Designing an antibody against a Bradyrhizobium DUF1127 protein

The target is a DUF1127 domain-containing protein from Bradyrhizobium, possibly just one domain of it: MSSAIELIVDGYARLKDRQSLEELRMHRRRLAVDLKARTGFDCRWSIAQVEQDIAVIEAGLETLSSPADRGQLPSQPIRRFAARA

The starting binder is an antibody Fv with a heavy and a light chain: VH: EVQLVESGGDLVKPGGSLKLSCAASGFDFDGYFMSWVRQTPDKRLEWVATILTDSPSKYYPDTVKGRFTISRDNAKNTLYLQMSSLKSEDTAMYYCTRNFWDDLGVDRFLDYWGQGTSVTVSS VL: NIMMTQSPSSLAVSAGEKVTMNCKSSQSLFSSAYNANFLAWYQQKPGQSPKLLIYWASTRYSGVPDRFTGSGSGTDFTLTISSVQTEDLAVYYCHQVKSYHNRTFGGGTKLEIK

Folding the sequences together gives this model.
Amino acid sequence: MSSAIELIVDGYARLKDRQSLEELRMHRRRLAVDLKARTGFDCRWSIAQVEQDIAVIEAGLETLSSPADRGQLPSQPIRRFAARA
Amino acid sequence: EVQLVESGGDLVKPGGSLKLSCAASGFDFDGYFMSWVRQTPDKRLEWVATILTDSPSKYYPDTVKGRFTISRDNAKNTLYLQMSSLKSEDTAMYYCTRNFWDDLGVDRFLDYWGQGTSVTVSS
Amino acid sequence: NIMMTQSPSSLAVSAGEKVTMNCKSSQSLFSSAYNANFLAWYQQKPGQSPKLLIYWASTRYSGVPDRFTGSGSGTDFTLTISSVQTEDLAVYYCHQVKSYHNRTFGGGTKLEIK
């Protein structure tokens, strides 16, 4: 059974949408940095979940062809997720 | 103290199957990605599999994909490697390894390695 | 696949000497997203399992003596031992982890102490 992040990443990878995957990775990296910077709270479980998301996104990015092999995407990113946390 | 203890290595014939186990202790096992790395008789190291903190997220090189399955039981702090369709080139020392919780958060480097369990595939 | 080539395959030095060994990848290991290189160095002493020495190309793992220095970027990396000690007798492996689906090790450099 695939996790939610795996389904999202597979969708973007099938569309060859590198930009959306890179944006998702950046969002998760920012969240991890914020969680790691909190004091007085044990955020280890939350950090581990975010780092798992990053790992899935990065594995998906690797499955894409070189930039020369993918078709040219629109200059605007494909808007599959309008709102993010 | 972090400990990783592999078991289940054996002599098997080509085409056979074998399941390796790795007992983990001294750390919060369910919060770490885990890997298997093998060392062939010529001393070369080859990454074999990585599993993230939950079971669907698993990665393999092409050399073992479809034949090997990494799995984990977080309640038992145990990592597994199910090997099938074994070939002579699978002969190696198999190490259980922990993915290091590194400062940039990608968790791809391997900080703790077990003692290894020996697998020999021979006619 | 990202191929990793180490040189020399072996070397022998006297205790106290400086040692340099090299690792070359067939593709850049640099990530602009992390501003860092996906390269590690491992030490395997005789009869032991490998141990992590250096990660992110130049960061020493906890407990690793400061005589071990990792350097380089892109495709060319170096492990330097500033003053070799007898317990440094080992095989040293570089390892790239930029590829999630094909993480590869170099063939190793065997260090002997005369």

The site is largely helical. The heavy chain covers target Q52 and A55 and reaches out to E6, R44 and E51, while the light chain meets target R29, E58, A59 and E62. Antibody residues are marked heavy or light and numbered sequentially along each chain, not by an antibody numbering scheme.

Every structure and binding effect described here is a computational prediction, not a measurement. Each design is made from, and compared with, the best one so far, called the incumbent.

Design 1. The mutation is heavy T53->S, in CDR-H2, where threonine hydrogen-bonds to target Q52 through both backbone and side chain. Predicted affinity decreases relative to the incumbent, here the starting antibody. The variant cannot be placed reliably on the target, so its contacts are unknown. Serine keeps the hydroxyl but lacks the methyl group, which suggests that nonpolar bulk matters here.

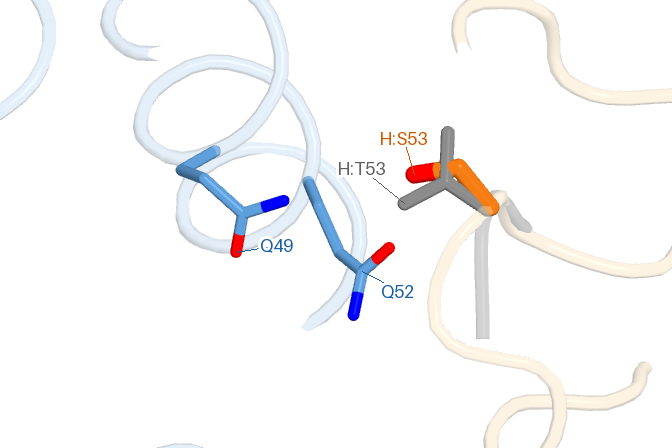
Heavy T53->S is laid onto the earlier pose near target Q49 and Q52, with the old side chain gray, the new one orange and target residues blue. These views use one predicted model apiece and draw its polar contacts as dashes; the text goes by what most predictions agree on, which may be fewer bonds.

Design 2. Heavy S57->N replaces a CDR-H2 serine that hydrogen-bonds to target E6. Built from the incumbent, this variant is predicted to be the weaker binder, and its position on the target is uncertain. Asparagine can also donate a hydrogen bond, but its longer amide may not meet the glutamate as the short hydroxyl does.

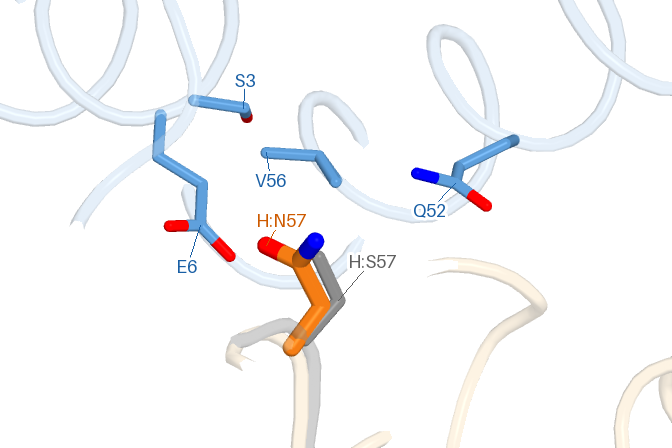
Heavy S57->N is overlaid on the earlier pose, with target S3, E6, Q52 and V56.

Design 3. Heavy D103->N removes a negative charge from CDR-H3, at a residue that only grazes target K36. The variant is expected to bind less tightly than the incumbent. No dependable structure of the complex emerges. A loose attraction between aspartate and lysine may be lost, though so faint a contact explains little.

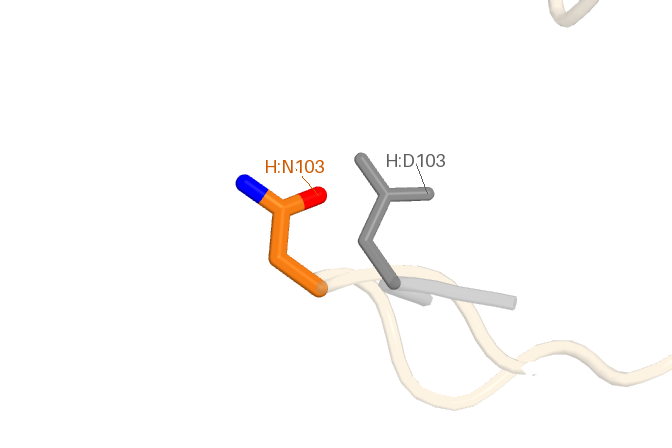
Heavy D103->N is shown with no target residue close enough to draw.

Design 4. This design combines heavy F33->V, heavy D54->Y and light K98->E. Heavy F33 in CDR-H1 rests against target Q52 and A55, heavy D54 hydrogen-bonds to Q52, and light K98 in CDR-L3 brushes E62. In the modelled complex, the combination reduces affinity, and the binding arrangement is unresolved. Valine offers less surface than phenylalanine, tyrosine may crowd Q52, and glutamate could repel E62. Any of these might be responsible.

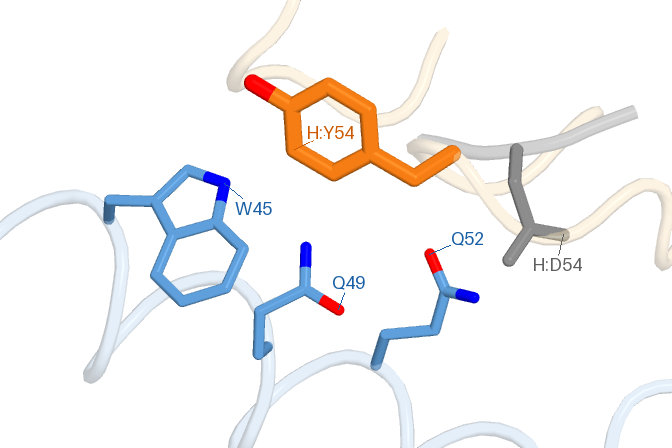
Heavy D54->Y is superimposed on the earlier pose beside target W45, Q49 and Q52.

Design 5. The mutations are heavy F33->T, L52->N and G105->H. Heavy F33 and L52 together cover target Q52 and A55, while heavy G105 in CDR-H3 lies just within reach of K36 and E51. Computed affinity falls below the incumbent's, with no trustworthy placement on the target. Smaller or more polar side chains probably cover the alanine poorly, and histidine needs room that glycine does not, but the effects cannot be separated.

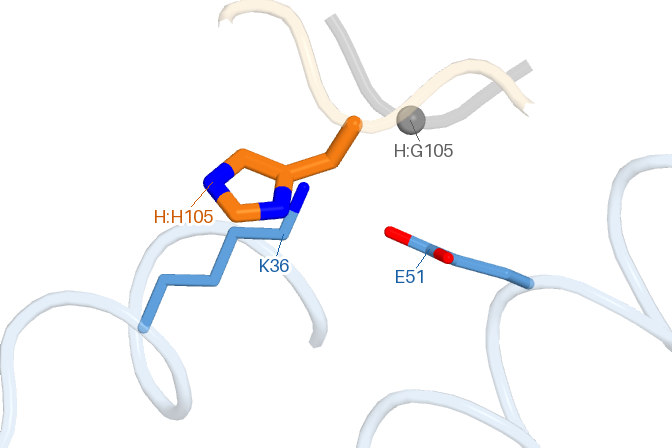
Heavy G105->H is laid onto the earlier pose, with target K36 and E51.

Design 6. Heavy F33->P, G105->T and R108->T come together. They replace the ring over target Q52 and A55, the glycine near K36 and E51, and a CDR-H3 arginine that forms a salt bridge with E58. The resulting variant is the weaker binder in prediction, and how it sits is unclear. Threonine cannot supply the arginine's charge, and proline may distort CDR-H1. Every replacement of heavy F33 so far accompanies a predicted loss, though always alongside other mutations.

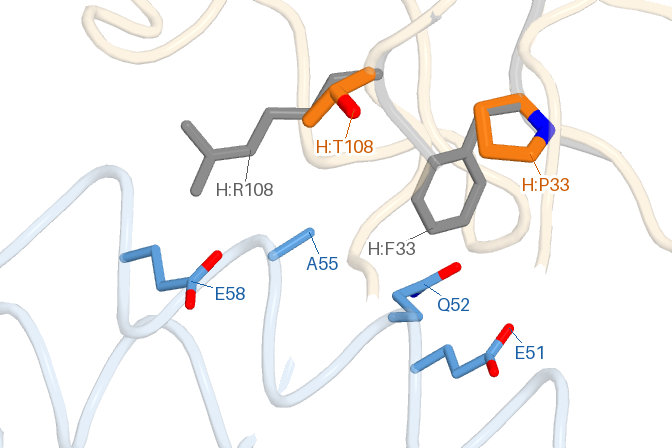
Heavy F33->P and R108->T are overlaid on the earlier pose near target E51, Q52, A55 and E58.

Design 7. Heavy L104->R is paired with light Y34->W. The CDR-H3 leucine has no lasting contact with the target, whereas the CDR-L1 tyrosine lies against target R29 and E58 and hydrogen-bonds to E58. The pair is expected to bind less tightly than the incumbent. The complex is too uncertain to yield contacts. Tryptophan lacks the hydroxyl that reaches E58, a plausible cost, though the added arginine may also contribute.

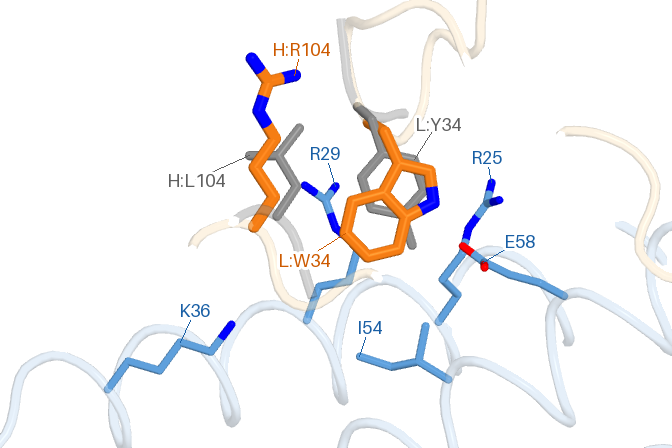
Light Y34->W and heavy L104->R are superimposed on the earlier pose, with target R25, R29, K36, I54 and E58.

Design 8. Heavy T53->L revisits the threonine whose backbone and side chain hydrogen-bond to target Q52. This mutation enhances predicted affinity, and the design becomes the incumbent. The antibody shifts on the target, and leucine settles against A48 and Q52 while keeping the backbone hydrogen bond. The threonine's side-chain bond disappears, as does one from heavy D54 to Q52. Read alongside the serine result, this suggests that covering the helix with nonpolar surface is worth more here than a hydroxyl.

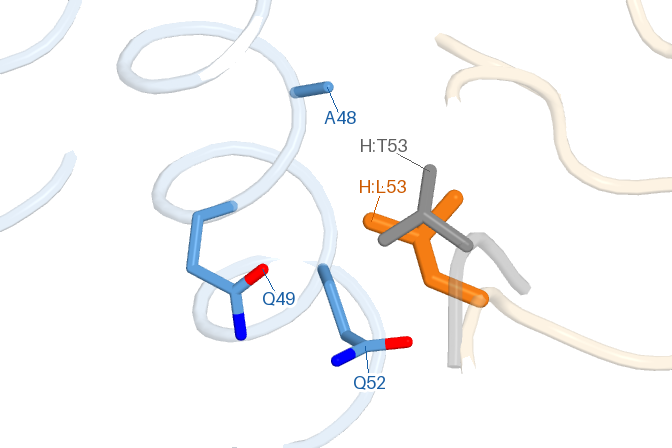
Heavy T53->L is shown beside target A48, Q49 and Q52.

Design 9. The mutations are heavy D30->G, L52->S and L53->F. Heavy D30 in CDR-H1 skims target W45, heavy L52 covers Q52 and A55, and heavy L53 lies against A48 and Q52 with its backbone bonded to Q52. Predicted affinity drops far below the incumbent's, and no reliable binding arrangement is found. Serine may leave A55 uncovered, phenylalanine may be too bulky for the leucine's space, and glycine may loosen its loop. No single cause is isolated.

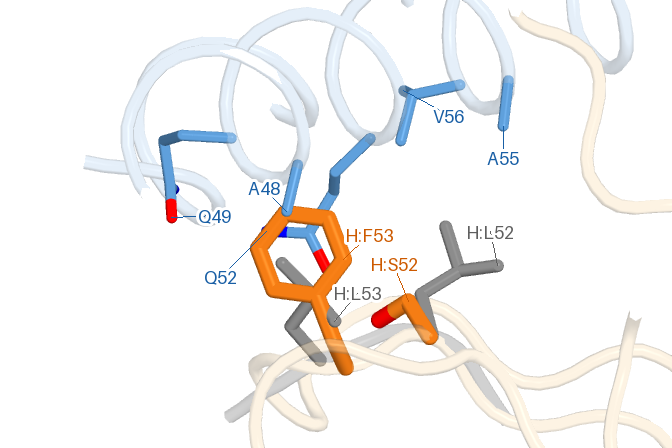
Heavy L53->F and L52->S are laid onto the earlier pose near target A48, Q49, Q52, A55 and V56.

Design 10. Heavy V106->P alters a CDR-H3 residue in only marginal contact with target E51. Toward the target, this variant is predicted to be the stronger binder, and it takes over as incumbent. Proline itself only grazes E51 and E58, but light Y100 now also leans against E58. The proline's own contacts hardly explain the gain. Its ring restricts the backbone, so it may hold the loop in a favorable shape.

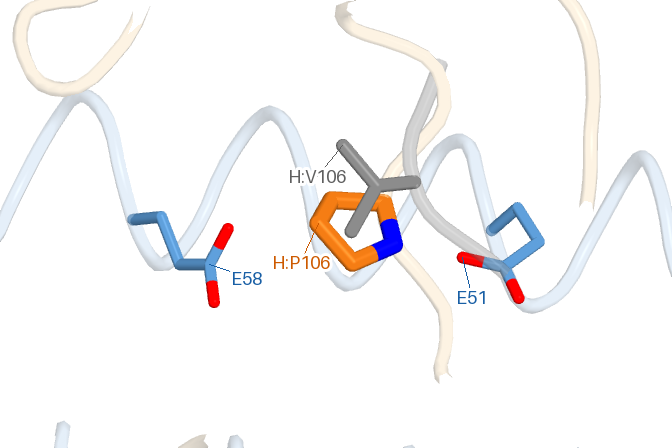
Heavy V106->P is shown with target E51 and E58.

Design 11. Light Y100->L replaces a CDR-L3 tyrosine that spans target A55, E58 and A59, hydrogen-bonds to E58, and bonds through its backbone to E62. The variant is expected to bind far less tightly than the incumbent. Leucine retains contact with E58 and A59 and the backbone bond, but gives up A55 and the hydrogen bond to E58. In this setting, the ring's reach and its hydroxyl seem to supply something that a nonpolar substitute does not.

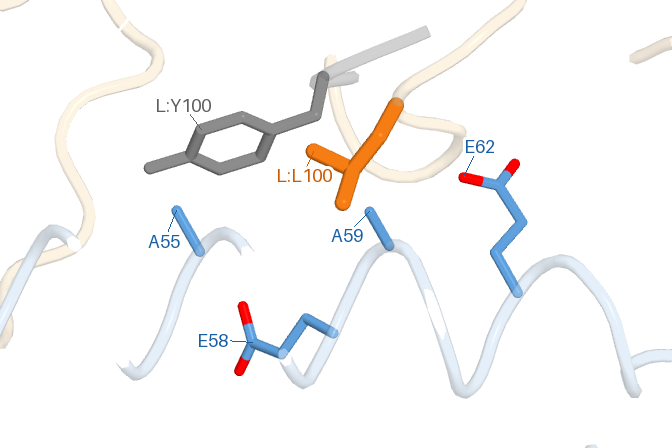
Light Y100->L is shown against target A55, E58, A59 and E62.

Design 12. Heavy W101->R comes with light A33->D. In the incumbent, the CDR-H3 tryptophan rests on target I47 and A48, and the CDR-L1 alanine makes a backbone hydrogen bond to R29. Together the mutations enhance computed affinity, and both are carried forward. Arginine keeps only the A48 contact. Aspartate preserves the backbone bond and lies against target R25 in a salt bridge, despite the like charge of nearby E22. Heavy D107 also gains contact with E51. The salt bridge is an attractive explanation, but neither mutation is tested alone.

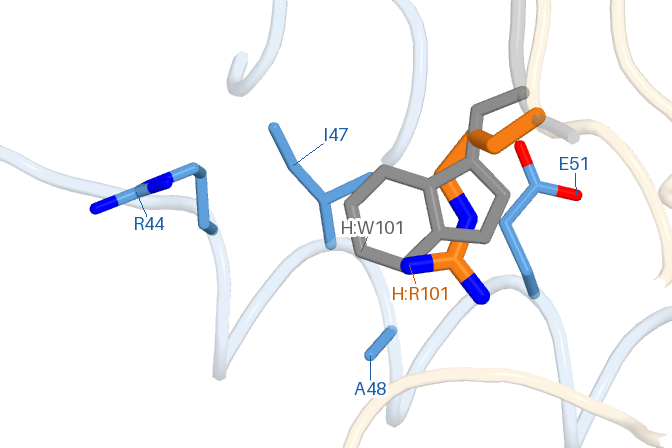
Heavy W101->R is shown near target R44, I47, A48 and E51.

Design 13. The mutations are heavy G31->I, heavy P56->G and light H101->Y. Heavy G31 in CDR-H1 brushes target W45 and A48, and heavy P56 in CDR-H2 rests on E6. Light H101 in CDR-L3 touches A59 and hydrogen-bonds to E62 by backbone and side chain. Predicted affinity rises, making this the incumbent. Isoleucine fits against R44, W45 and A48, glycine only skims E6 and Q52, and tyrosine spreads over A59, E62 and T63. The histidine's hydrogen bonds are lost, along with a salt bridge the previous incumbent made between heavy D28 and target R44. Broader packing probably outweighs these losses, though the credit belongs to the set.

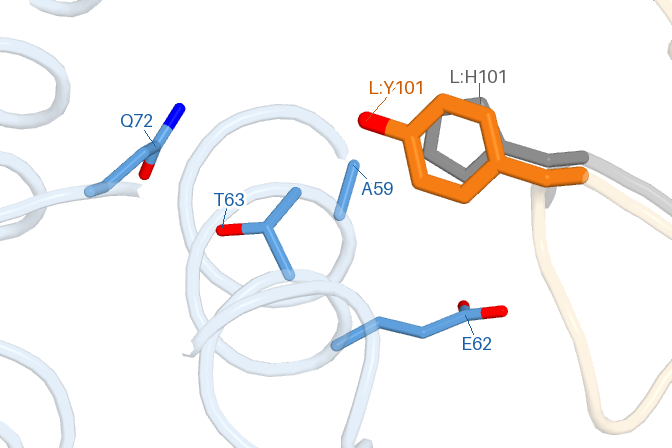
Light H101->Y is shown with target A59, E62, T63 and Q72.

Design 14. This design joins heavy L53->I, light D33->Y and light Y100->P. Heavy L53 covers target A48, Q49 and Q52, light D33 pairs with R25 and bonds to R29, and light Y100 spans A55, E58 and A59 with bonds to E58 and E62. The variant is predicted to be about as strong as the incumbent, which stays. Isoleucine adds contact with W45. The new tyrosine lies along R25 and R29, trading the aspartate's bonds for a hydrogen bond to the R25 backbone. Proline touches only A59 and E62. Elsewhere, heavy D28 regains its salt bridge with R44, heavy D54 bonds through its backbone to Q52, and heavy R101 leaves A48 for a bond to the R44 backbone. These gains may offset the loss of light Y100, so its value appears to depend on context.

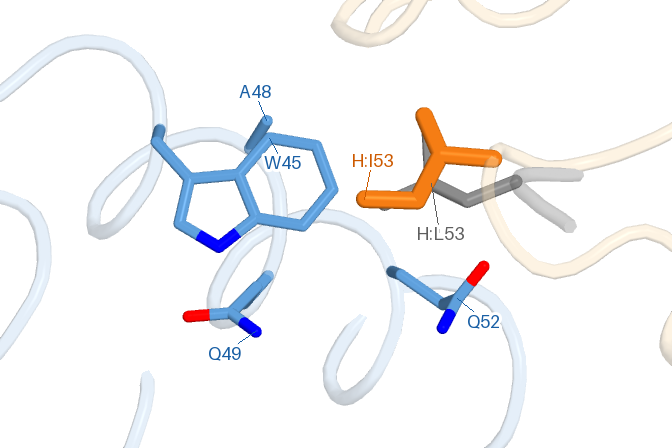
Heavy L53->I is shown beside target W45, A48, Q49 and Q52.

Design 15. Light Y34->F removes just the hydroxyl from the tyrosine that lies against target R29 and E58 and hydrogen-bonds to E58. On its own, the mutation is expected to loosen binding relative to the incumbent. Phenylalanine keeps R29 but loses E58. Neighboring light D33 loses its packing against R25 and its backbone bond to R29, and heavy D102 loses a backbone bond to K36. The hydroxyl likely anchors this part of the interface, consistent with the tryptophan result in design 7.

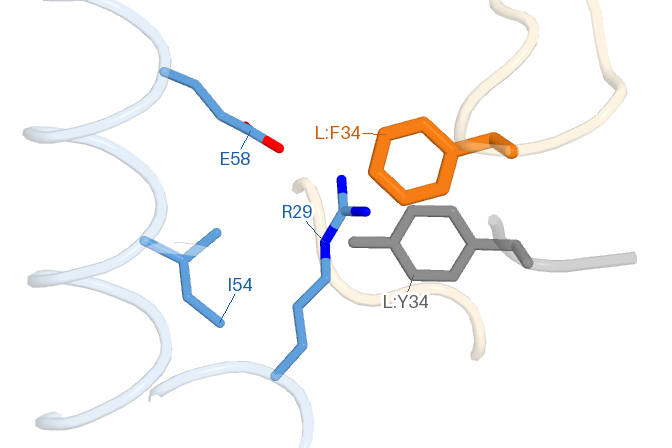
Light Y34->F is shown with target R29, I54 and E58.

The best overall is design 13, which is predicted to bind far better than the starting antibody and has a confidently modelled interface. It carries heavy G31->I, T53->L, P56->G, W101->R and V106->P, with light A33->D and H101->Y.

Its sequence is: VH: EVQLVESGGDLVKPGGSLKLSCAASGFDFDIYFMSWVRQTPDKRLEWVATILLDSGSKYYPDTVKGRFTISRDNAKNTLYLQMSSLKSEDTAMYYCTRNFRDDLGPDRFLDYWGQGTSVTVSS VL: NIMMTQSPSSLAVSAGEKVTMNCKSSQSLFSSDYNANFLAWYQQKPGQSPKLLIYWASTRYSGVPDRFTGSGSGTDFTLTISSVQTEDLAVYYCHQVKSYYNRTFGGGTKLEIK

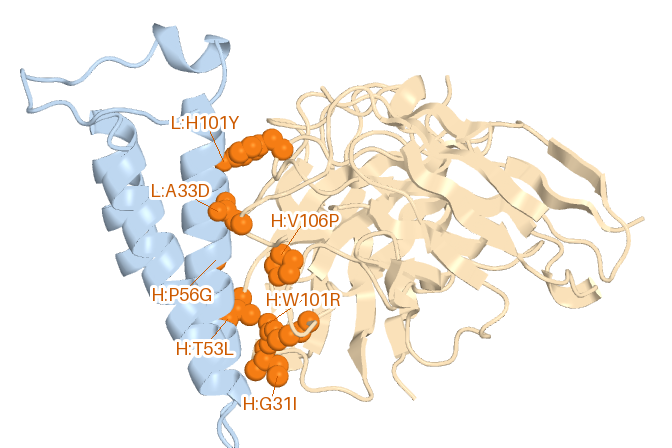
The whole final complex shows the target in pale blue, the binder in pale orange and side chains that differ from the start as orange spheres.

The predictions favor nonpolar cover along the target helix from W45 to T63. Leucine at heavy 53 suits A48 and Q52, and isoleucine is compatible in combination. Heavy F33 and L52 cover Q52 and A55, while heavy I31 and light Y101 extend the cover at either end, although the evidence for these comes from combined mutations. Behind this surface, proline is preferred to valine at heavy 106.

The target's charged residues call for well-placed partners. E58 is served by the hydroxyls of light Y34 and Y100 and by the positive charge of heavy R108. E6 is better matched by serine than asparagine at heavy 57, aspartate is preferred to asparagine at heavy 103 near K36, and light D33 offers R25 an opposite charge. The predictions argue against shrinking heavy 53 to serine, putting small or polar residues at heavy 33 and 52, and giving up either tyrosine's bond to E58 without compensating contacts.